# Designing a minibinder against a Pedobacter DUF4402 protein

The surface covered by this 71-residue minibinder is a hydrophobic groove between two strands of the target, together with a neighboring short helix and loops. The target is a DUF4402 domain-containing protein from Pedobacter, possibly just one domain of it.

Target sequence: MKYLYLSILFFCFFIRTNAQPAAPSPCTALGTEARNKLTVVSEGTLNFTLGTLNSFETGQTYSNNIRLNVLSRDSKYRVYVAAELSLAGSPSTAIPLTNFQVQTALVGTNPQNRITVSNLTLSGAYQQFVQRTNVTGTAADVFDLTVKLSGMNTYTQAPGNYILKFHYRLCHY

Starting binder: MTEIRVTLASPRTLFRQVVAAFDANKGRKPSAAESADANARLIRIIEGSGDPELLRRAKEFYELYKRAASQ

The two are predicted to dock like this:
Amino acid sequence: MKYLYLSILFFCFFIRTNAQPAAPSPCTALGTEARNKLTVVSEGTLNFTLGTLNSFETGQTYSNNIRLNVLSRDSKYRVYVAAELSLAGSPSTAIPLTNFQVQTALVGTNPQNRITVSNLTLSGAYQQFVQRTNVTGTAADVFDLTVKLSGMNTYTQAPGNYILKFHYRLCHY
Amino acid sequence: MTEIRVTLASPRTLFRQVVAAFDANKGRKPSAAESADANARLIRIIEGSGDPELLRRAKEFYELYKRAASQ
Repeated sequence: MKYLYLSILFFCFFIRTNAQPAAPSPCTALGTEARNKLTVVSEGTLNFTLGTLNSFETGQTYSNNIRLNVLSRDSKYRVYVAAELSLAGSPSTAIPLTNFQVQTALVGTNPQNRITVSNLTLSGAYQQFVQRTNVTGTAADVFDLTVKLSGMNTYTQAPGNYILKFHYRLCHY
Repeated sequence: MTEIRVTLASPRTLFRQVVAAFDANKGRKPSAAESADANARLIRIIEGSGDPELLRRAKEFYELYKRAASQ
């Protein structure tokens, strides 16, 4: 009986370490797009080009090429982001996601301190970076994202072209 | 969804830049500190890449700059 319980614990641990990241909780999606929607307003294929020694050793920052609009007129909300990084043709030694950071800025006023923004080190799991404790009005909340890649002075990462994808999730709570 | 492209230069490209930055001294003799810094960077590039051709080239570069620094 005791050893069966321990075996179940080890099995659950292995399952948890191999499982895909879970959706953030609580997370309710409202299906009314006219009133509740996250939009990427200015997007970019941003290019981090680490083509120089200085950029490799000190990192690179890309300011404000990502702008998000959030309408949430029926509920308070949170915004989450998950990242994935791939190297075209080979998944060998990639840049770790932890070398990437996102800084979030609210554009405009913060109504009565209802909006909290957070800076993140990226992860494959969804992480919260915006919370609002009430509904929006008819105007969307606007956020500018700054992406930073920290320096890499060991030169162990495979050269080539990587694609970093952000997956956003608007959640109501 | 947002997509960001990240491009990393090859170790051979970075090696060439160390050499080129050293040569951009516009004919003046490099200091011992400048030579040591260049060598430390080349060593890190070689160790990270594992490219034996870069090791051979770095030995040649070191001998050239050691001679230049002593003049």

The binder's N-terminal strand lies in the groove, hydrogen-bonded to the target backbone on both sides. Its first two helices cover the patch around target Leu53, Phe56, Glu57 and Tyr155. Every structure and outcome here is a computed prediction, untested by experiment. Each trial modifies the running best, and substituted residues always belong to the binder.

## Trial 1

Met1→Asn with Arg41→Lys is evaluated for binding, and the predicted call is unfavorable. Met1 rests against target Lys165 and His167, while Arg41, in the second helix, forms a salt bridge with target Glu57. Asparagine is shorter and more polar, and lysine keeps the charge with less reach. The variant has no reliable pose, so either could be responsible.

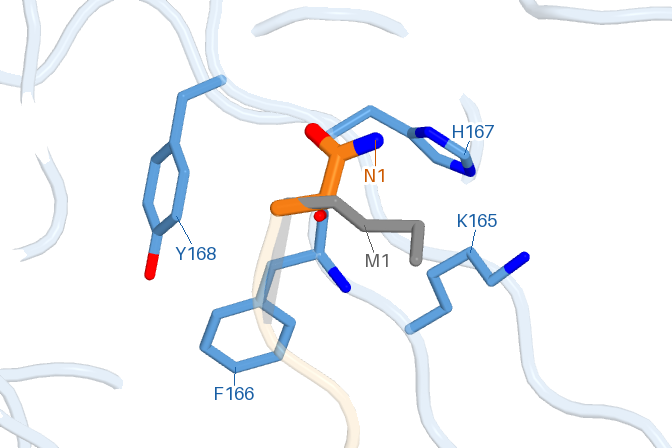
Met1→Asn near target Lys165, His167 and Tyr168, with the old side chain in gray, the new one in orange and target residues in blue. Dashes in these pictures mark polar contacts in a single prediction; the text follows the consensus of the predictions, so the two can differ.

## Trial 2

Consider Ile4→Pro with Leu14→Phe, which is predicted to worsen binding greatly. Ile4 sits among target Leu46, Phe48, Val147, Leu164 and Phe166 and pairs with the Leu164 backbone. Leu14, in the first helix, meets target Leu53, Phe56 and Tyr155. No dependable complex emerges, but proline is the likelier cause, since it lacks the backbone NH used in strand pairing.

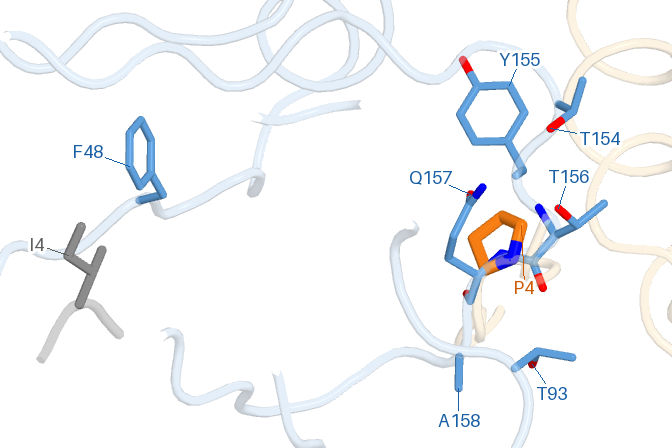
Ile4→Pro, laid onto the earlier design's pose, with target Phe48, Thr93 and Tyr155.

## Trial 3

With Thr2→Ala, Leu8→Ile, Val18→Ile and Gly48→Ala, predicted binding goes down. Alanine cannot keep Thr2's side-chain hydrogen bond to target Tyr168. Isoleucine moves the branch point of Leu8, which nestles among target Leu50, Phe56, Ile95, Met152 and Tyr162. Val18 contacts target Leu53, and Gly48 only grazes a target loop. The pose is uncertain, and the four effects cannot be separated.

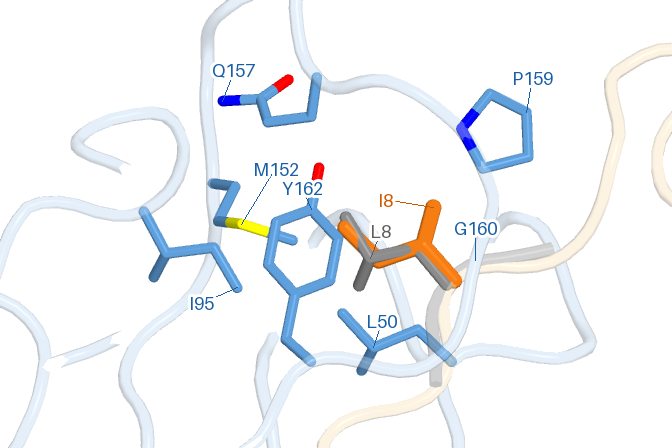
Leu8→Ile among target Leu50, Ile95, Met152 and Tyr162.

## Trial 4

Against the running best, the combination of Glu3→Arg, Arg5→His, Val6→Tyr and Gln17→Val likely loses on predicted binding. The modeled placement is unreliable, but the old contacts suggest reasons. Arginine puts a positive charge where Glu3 pairs with target Lys165, and tyrosine may crowd Val6's space beside target Phe48 and Phe100. Valine cannot reproduce Gln17's hydrogen bonds to the target backbone at Gly51 and Leu53. Arg5 holds on mainly through its backbone.

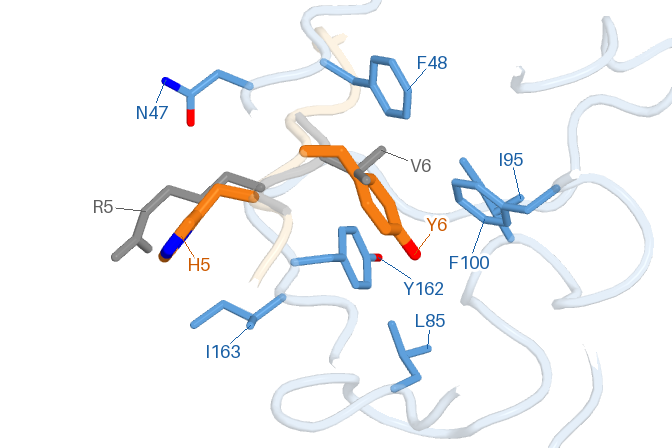
Val6→Tyr and Arg5→His near target Asn47, Phe48, Phe100 and Tyr162.

## Trial 5

Given Arg44→Met and Gly48→Ser, the variant is expected to roughly equal the running best in binding. Met44 keeps the contact with target Tyr155 but gives up the salt bridge to Glu57, while Ser48 settles against target Thr156. Elsewhere, gains are mixed with losses, including the contacts of binder Gln17 and Val18 with target Leu53. Arg44's salt bridge appears dispensable, but the starting design stays.

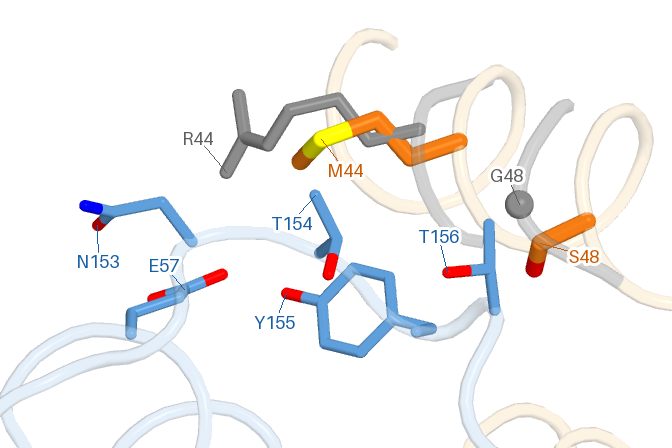
Arg44→Met and Gly48→Ser beside target Glu57, Tyr155 and Thr156.

## Trial 6

Ile4→Glu with Ala9→Glu receives a strongly unfavorable call for predicted binding. Glu4 would bury a charge in the hydrophobic pocket that Ile4 fills, probably at a high cost. Glu9 adds bulk and charge where Ala9 lies against target Gly51 and pairs with the Leu50 backbone. The model finds no convincing arrangement, and both may contribute.

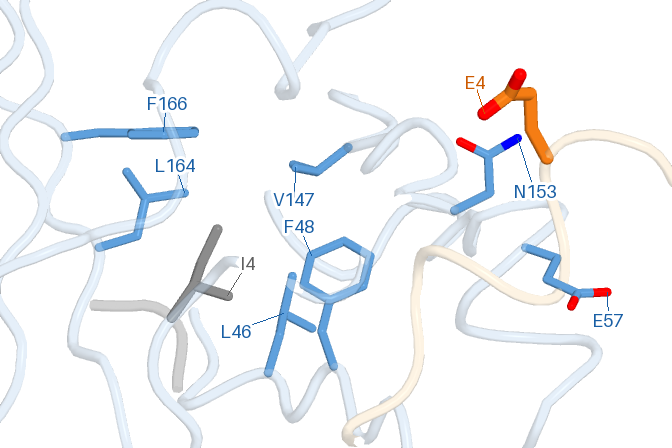
Ile4→Glu, laid onto the earlier design's pose, with target Leu46, Phe48, Leu164 and Phe166.

## Trial 7

Consider Thr2→Asn with Arg41→Lys, which tends to worsen binding in the model. Asparagine can form hydrogen bonds, but it lacks threonine's methyl group and preference for strands, which may matter against target Ile66, Phe166 and Tyr168. Lys41 also appears in trial 1, so a poorer bridge to target Glu57 could explain both results. With the pose unresolved, this remains an inference.

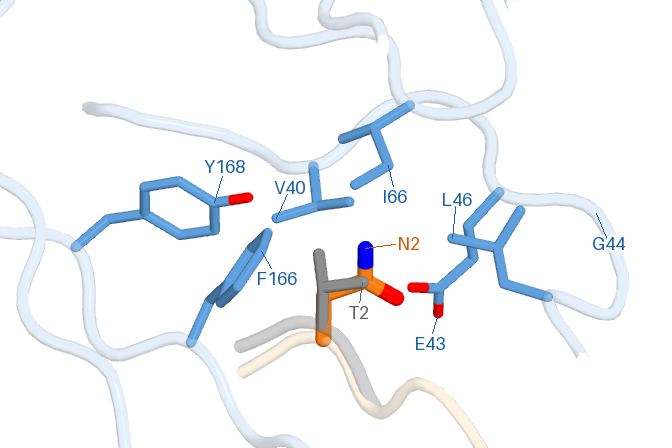
Thr2→Asn near target Glu43, Ile66, Phe166 and Tyr168.

## Trial 8

With Thr7→Met, Leu8→Phe, Ser10→His and Gln17→Met, predicted binding falls sharply. The methionines remove polar groups that bond to the target, at Asn161 for Thr7 and along the backbone for Gln17. Phenylalanine may be too large for the Leu8 pocket, while Ser10 merely brushes target Pro159. There is no trustworthy structure to distinguish these effects.

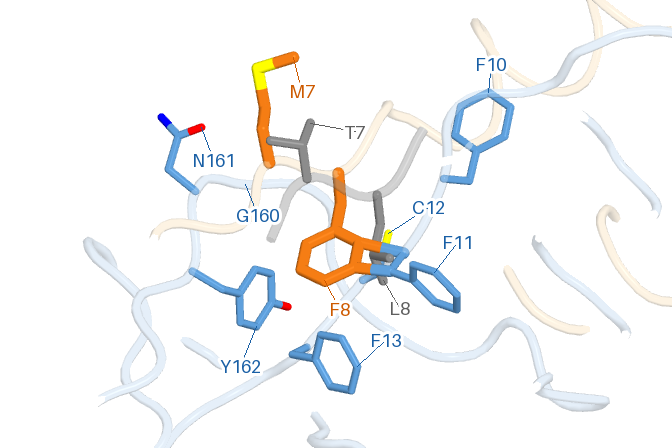
Leu8→Phe and Thr7→Met with target Phe10, Phe11, Gly160 and Tyr162.

## Trial 9

Against the running best, the combination of Ile4→Phe, Arg5→Thr, Leu14→Phe and Lys59→Glu likely wins on predicted binding. Phe4 keeps all of isoleucine's contacts and also reaches target Ile66, suggesting that the pocket has room to spare. Thr5, a good strand former, loses the contact with target Thr45 but keeps the backbone pairing with Leu46 and Phe48. Phe14 adds target Thr52 to its neighbors, while position 59, in the third helix, stays off the interface. Binder Thr2 also gains a hydrogen bond to target Glu43.

No substitution can take sole credit, though Phe14's presence here points further toward proline as the problem in trial 2. All four carry forward.

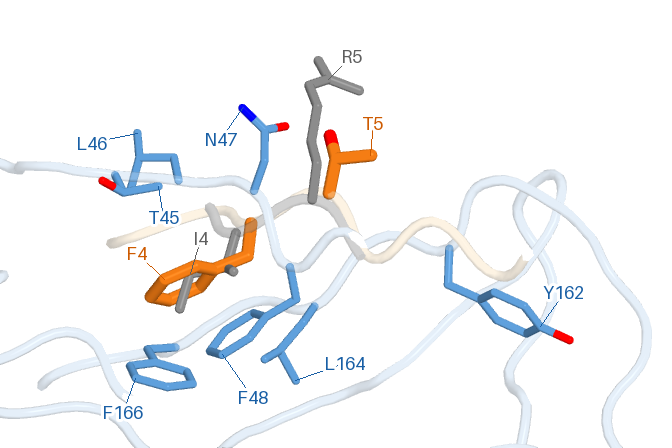
Ile4→Phe and Arg5→Thr beside target Leu46, Phe48, Leu164 and Phe166.

## Trial 10

Given Thr2→Trp, Val6→Ile, Gln17→Thr and Arg41→Lys, the variant is expected to fall far short of the running best in binding. Tryptophan replaces a small hydroxyl-bearing residue, bonded to target Glu43 and Tyr168, with a bulky ring. Ile6 adds volume against target Phe48, Thr17 may not reach the target's Gly51 backbone, and Lys41 again alters the Glu57 bridge. The binder cannot be placed with confidence, leaving the cause open.

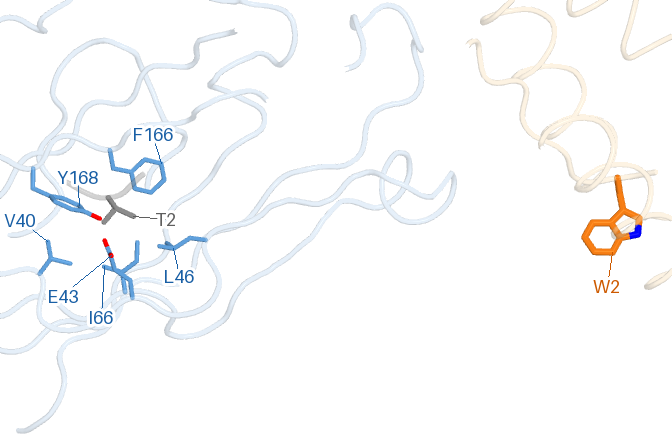
Thr2→Trp, laid onto the earlier design's pose, near target Glu43, Ile66 and Tyr168.

## Trial 11

Val18→Ile is evaluated alone, and the call on predicted binding is neutral. The extra carbon turns a glancing contact with target Leu53 into a steady one, with no clear benefit. This suggests that the other substitutions drive the loss in trial 3. The running best keeps Val18.

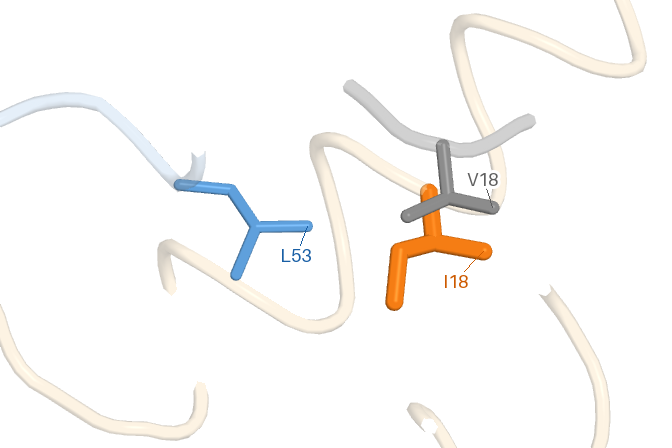
Val18→Ile beside target Leu53.

## Trial 12

Consider Phe4→Asn, Gln17→His, Arg41→Ala and Gly48→Leu, which together are predicted to weaken binding greatly. Asparagine would leave the position 4 pocket underfilled and place a polar group inside it, echoing the trouble with glutamate. Ala41 cannot pair with target Glu57, His17 changes a hydrogen-bonding group, and Leu48 adds bulk near target Tyr155. All are plausible costs, but no firm pose confirms them.

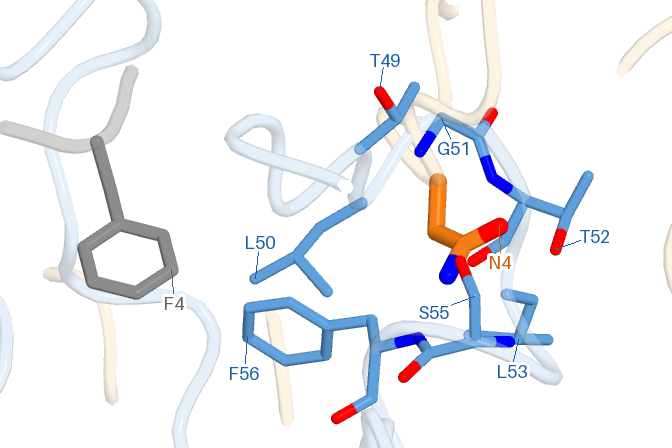
Phe4→Asn, laid onto the earlier design's pose, with target Leu50, Leu53 and Phe56.

## Trial 13

With Glu3→Asp, Leu8→Phe, Arg41→Leu and Gly48→Ala, predicted binding drops steeply. Aspartate shortens the side chain lying along target Ile163 and Lys165. Leu41 might keep arginine's contact with target Leu53, but cannot form its salt bridge. Ala48 adds only a methyl at the interface's edge. The docking is uncertain, though Phe8 again accompanies a large loss.

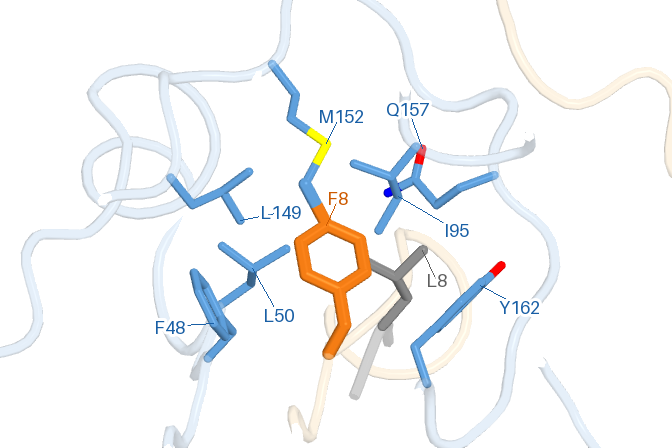
Leu8→Phe among target Phe48, Leu50, Ile95 and Tyr162.

## Trial 14

Against the running best, Arg28→Asp with Pro30→Val likely wins on predicted binding, and by a wide margin. Neither position contacts the target steadily, before or after: 28 lies in a loop and 30 in the second helix. Binder Leu8 now meets target Tyr155, Ala9 gains a backbone hydrogen bond to it, and Met1 rests on target His167. Meanwhile, binder Gln17 loses its bond to target Leu53, and Arg44 leaves Tyr155.

These shifts do not readily explain so large a gain, which may come from a change in the binder's own fold. Both substitutions carry forward.

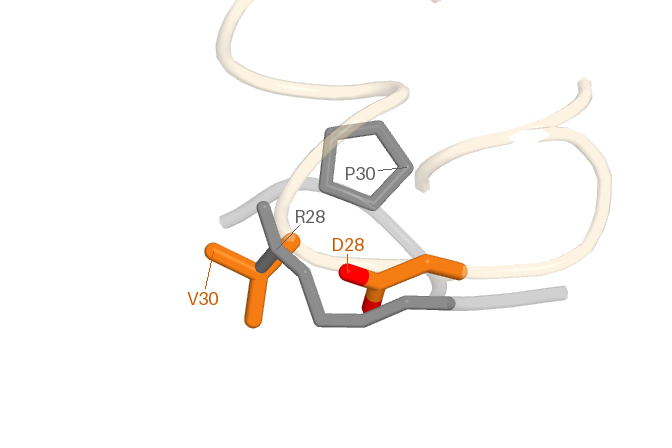
Arg28→Asp and Pro30→Val, with the old binder laid onto the new pose and no target residue close enough to draw.

## Trial 15

Given Thr2→Asp, Leu8→Phe, Phe14→Met and Arg44→Gly, the variant is expected to bind far less well than the running best. Asp2 would put a negative charge beside target Glu43, Phe8 may again overfill its pocket, and Met14 removes a ring that meets target Phe56 and Tyr155. Arg44 now only skims target Asn153, but glycine could destabilize its helix. The complex is too uncertain to apportion the loss.

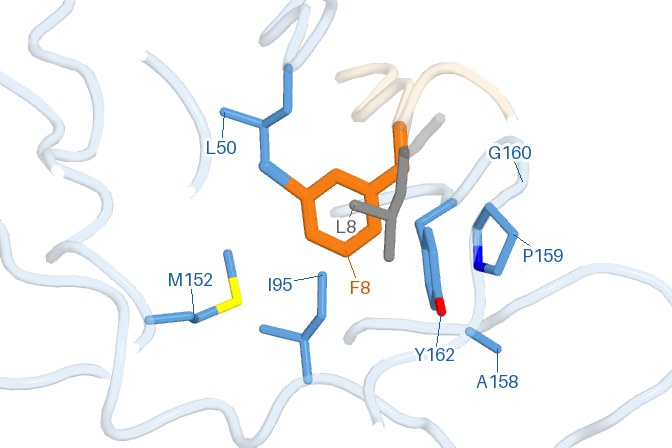
Leu8→Phe near target Leu50, Ile95, Pro159 and Tyr162.

## Trial 16

Asn39→Met is evaluated alone, and the predicted call on binding is favorable. Neither residue makes a lasting target contact, and the only addition is binder Ile45 against target Thr154. Methionine favors helices more than asparagine does, so it may steady the second helix and help indirectly. The substitution is kept.

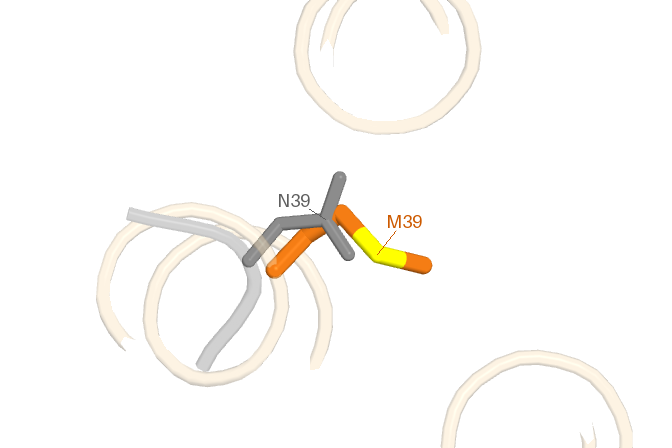
Asn39→Met, with no target residue close enough to draw.

## The final design and what this target wants

The best design overall comes from trial 16 and carries Ile4→Phe, Arg5→Thr, Leu14→Phe, Arg28→Asp, Pro30→Val, Asn39→Met and Lys59→Glu. Its modeled interface is confident, and its predicted binding is far better than that of the starting design.

Final binder: MTEFTVTLASPRTFFRQVVAAFDANKGDKVSAAESADAMARLIRIIEGSGDPELLRRAEEFYELYKRAASQ

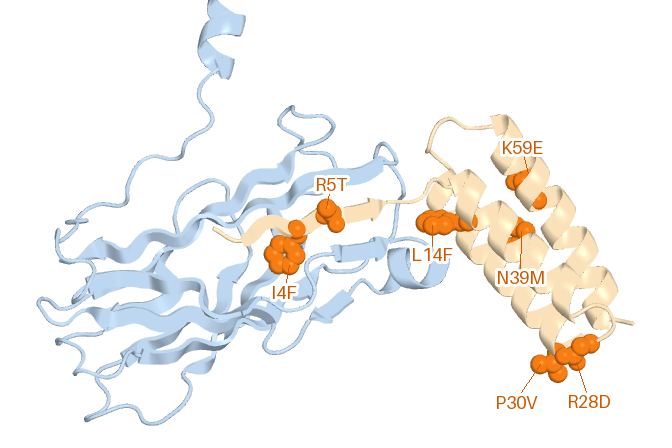
The final complex, with the target in pale blue, the binder in pale orange and side chains that differ from the start as orange spheres.

The predictions favor an unbroken binder strand, paired with target Leu46, Phe48 and Leu50 on one side and Gly160, Tyr162, Leu164 and Phe166 on the other. Along it, they favor threonine at position 2 for hydrogen bonds to target Glu43 and Tyr168, a large hydrophobic residue such as phenylalanine at 4, compact valine at 6 and leucine at 8.

In the binder's helices, the favored arrangement has Phe14 and Ile45 against target Phe56 and Tyr155, Gln17 bonding to the target's Gly51 backbone, and Arg41 paired with target Glu57. Binder positions 18, 44 and 48 tolerate some change. Positions 28, 30 and 39 show that predicted gains can also arise away from the interface.

The predictions argue against proline or polar residues at binder position 4, aromatic rings at 6 or 8, and replacing Thr2, Gln17 or Arg41, even with lysine in the last case. These cautions all come from combined substitutions with uncertain poses, so the recurring patterns deserve more weight than any single result.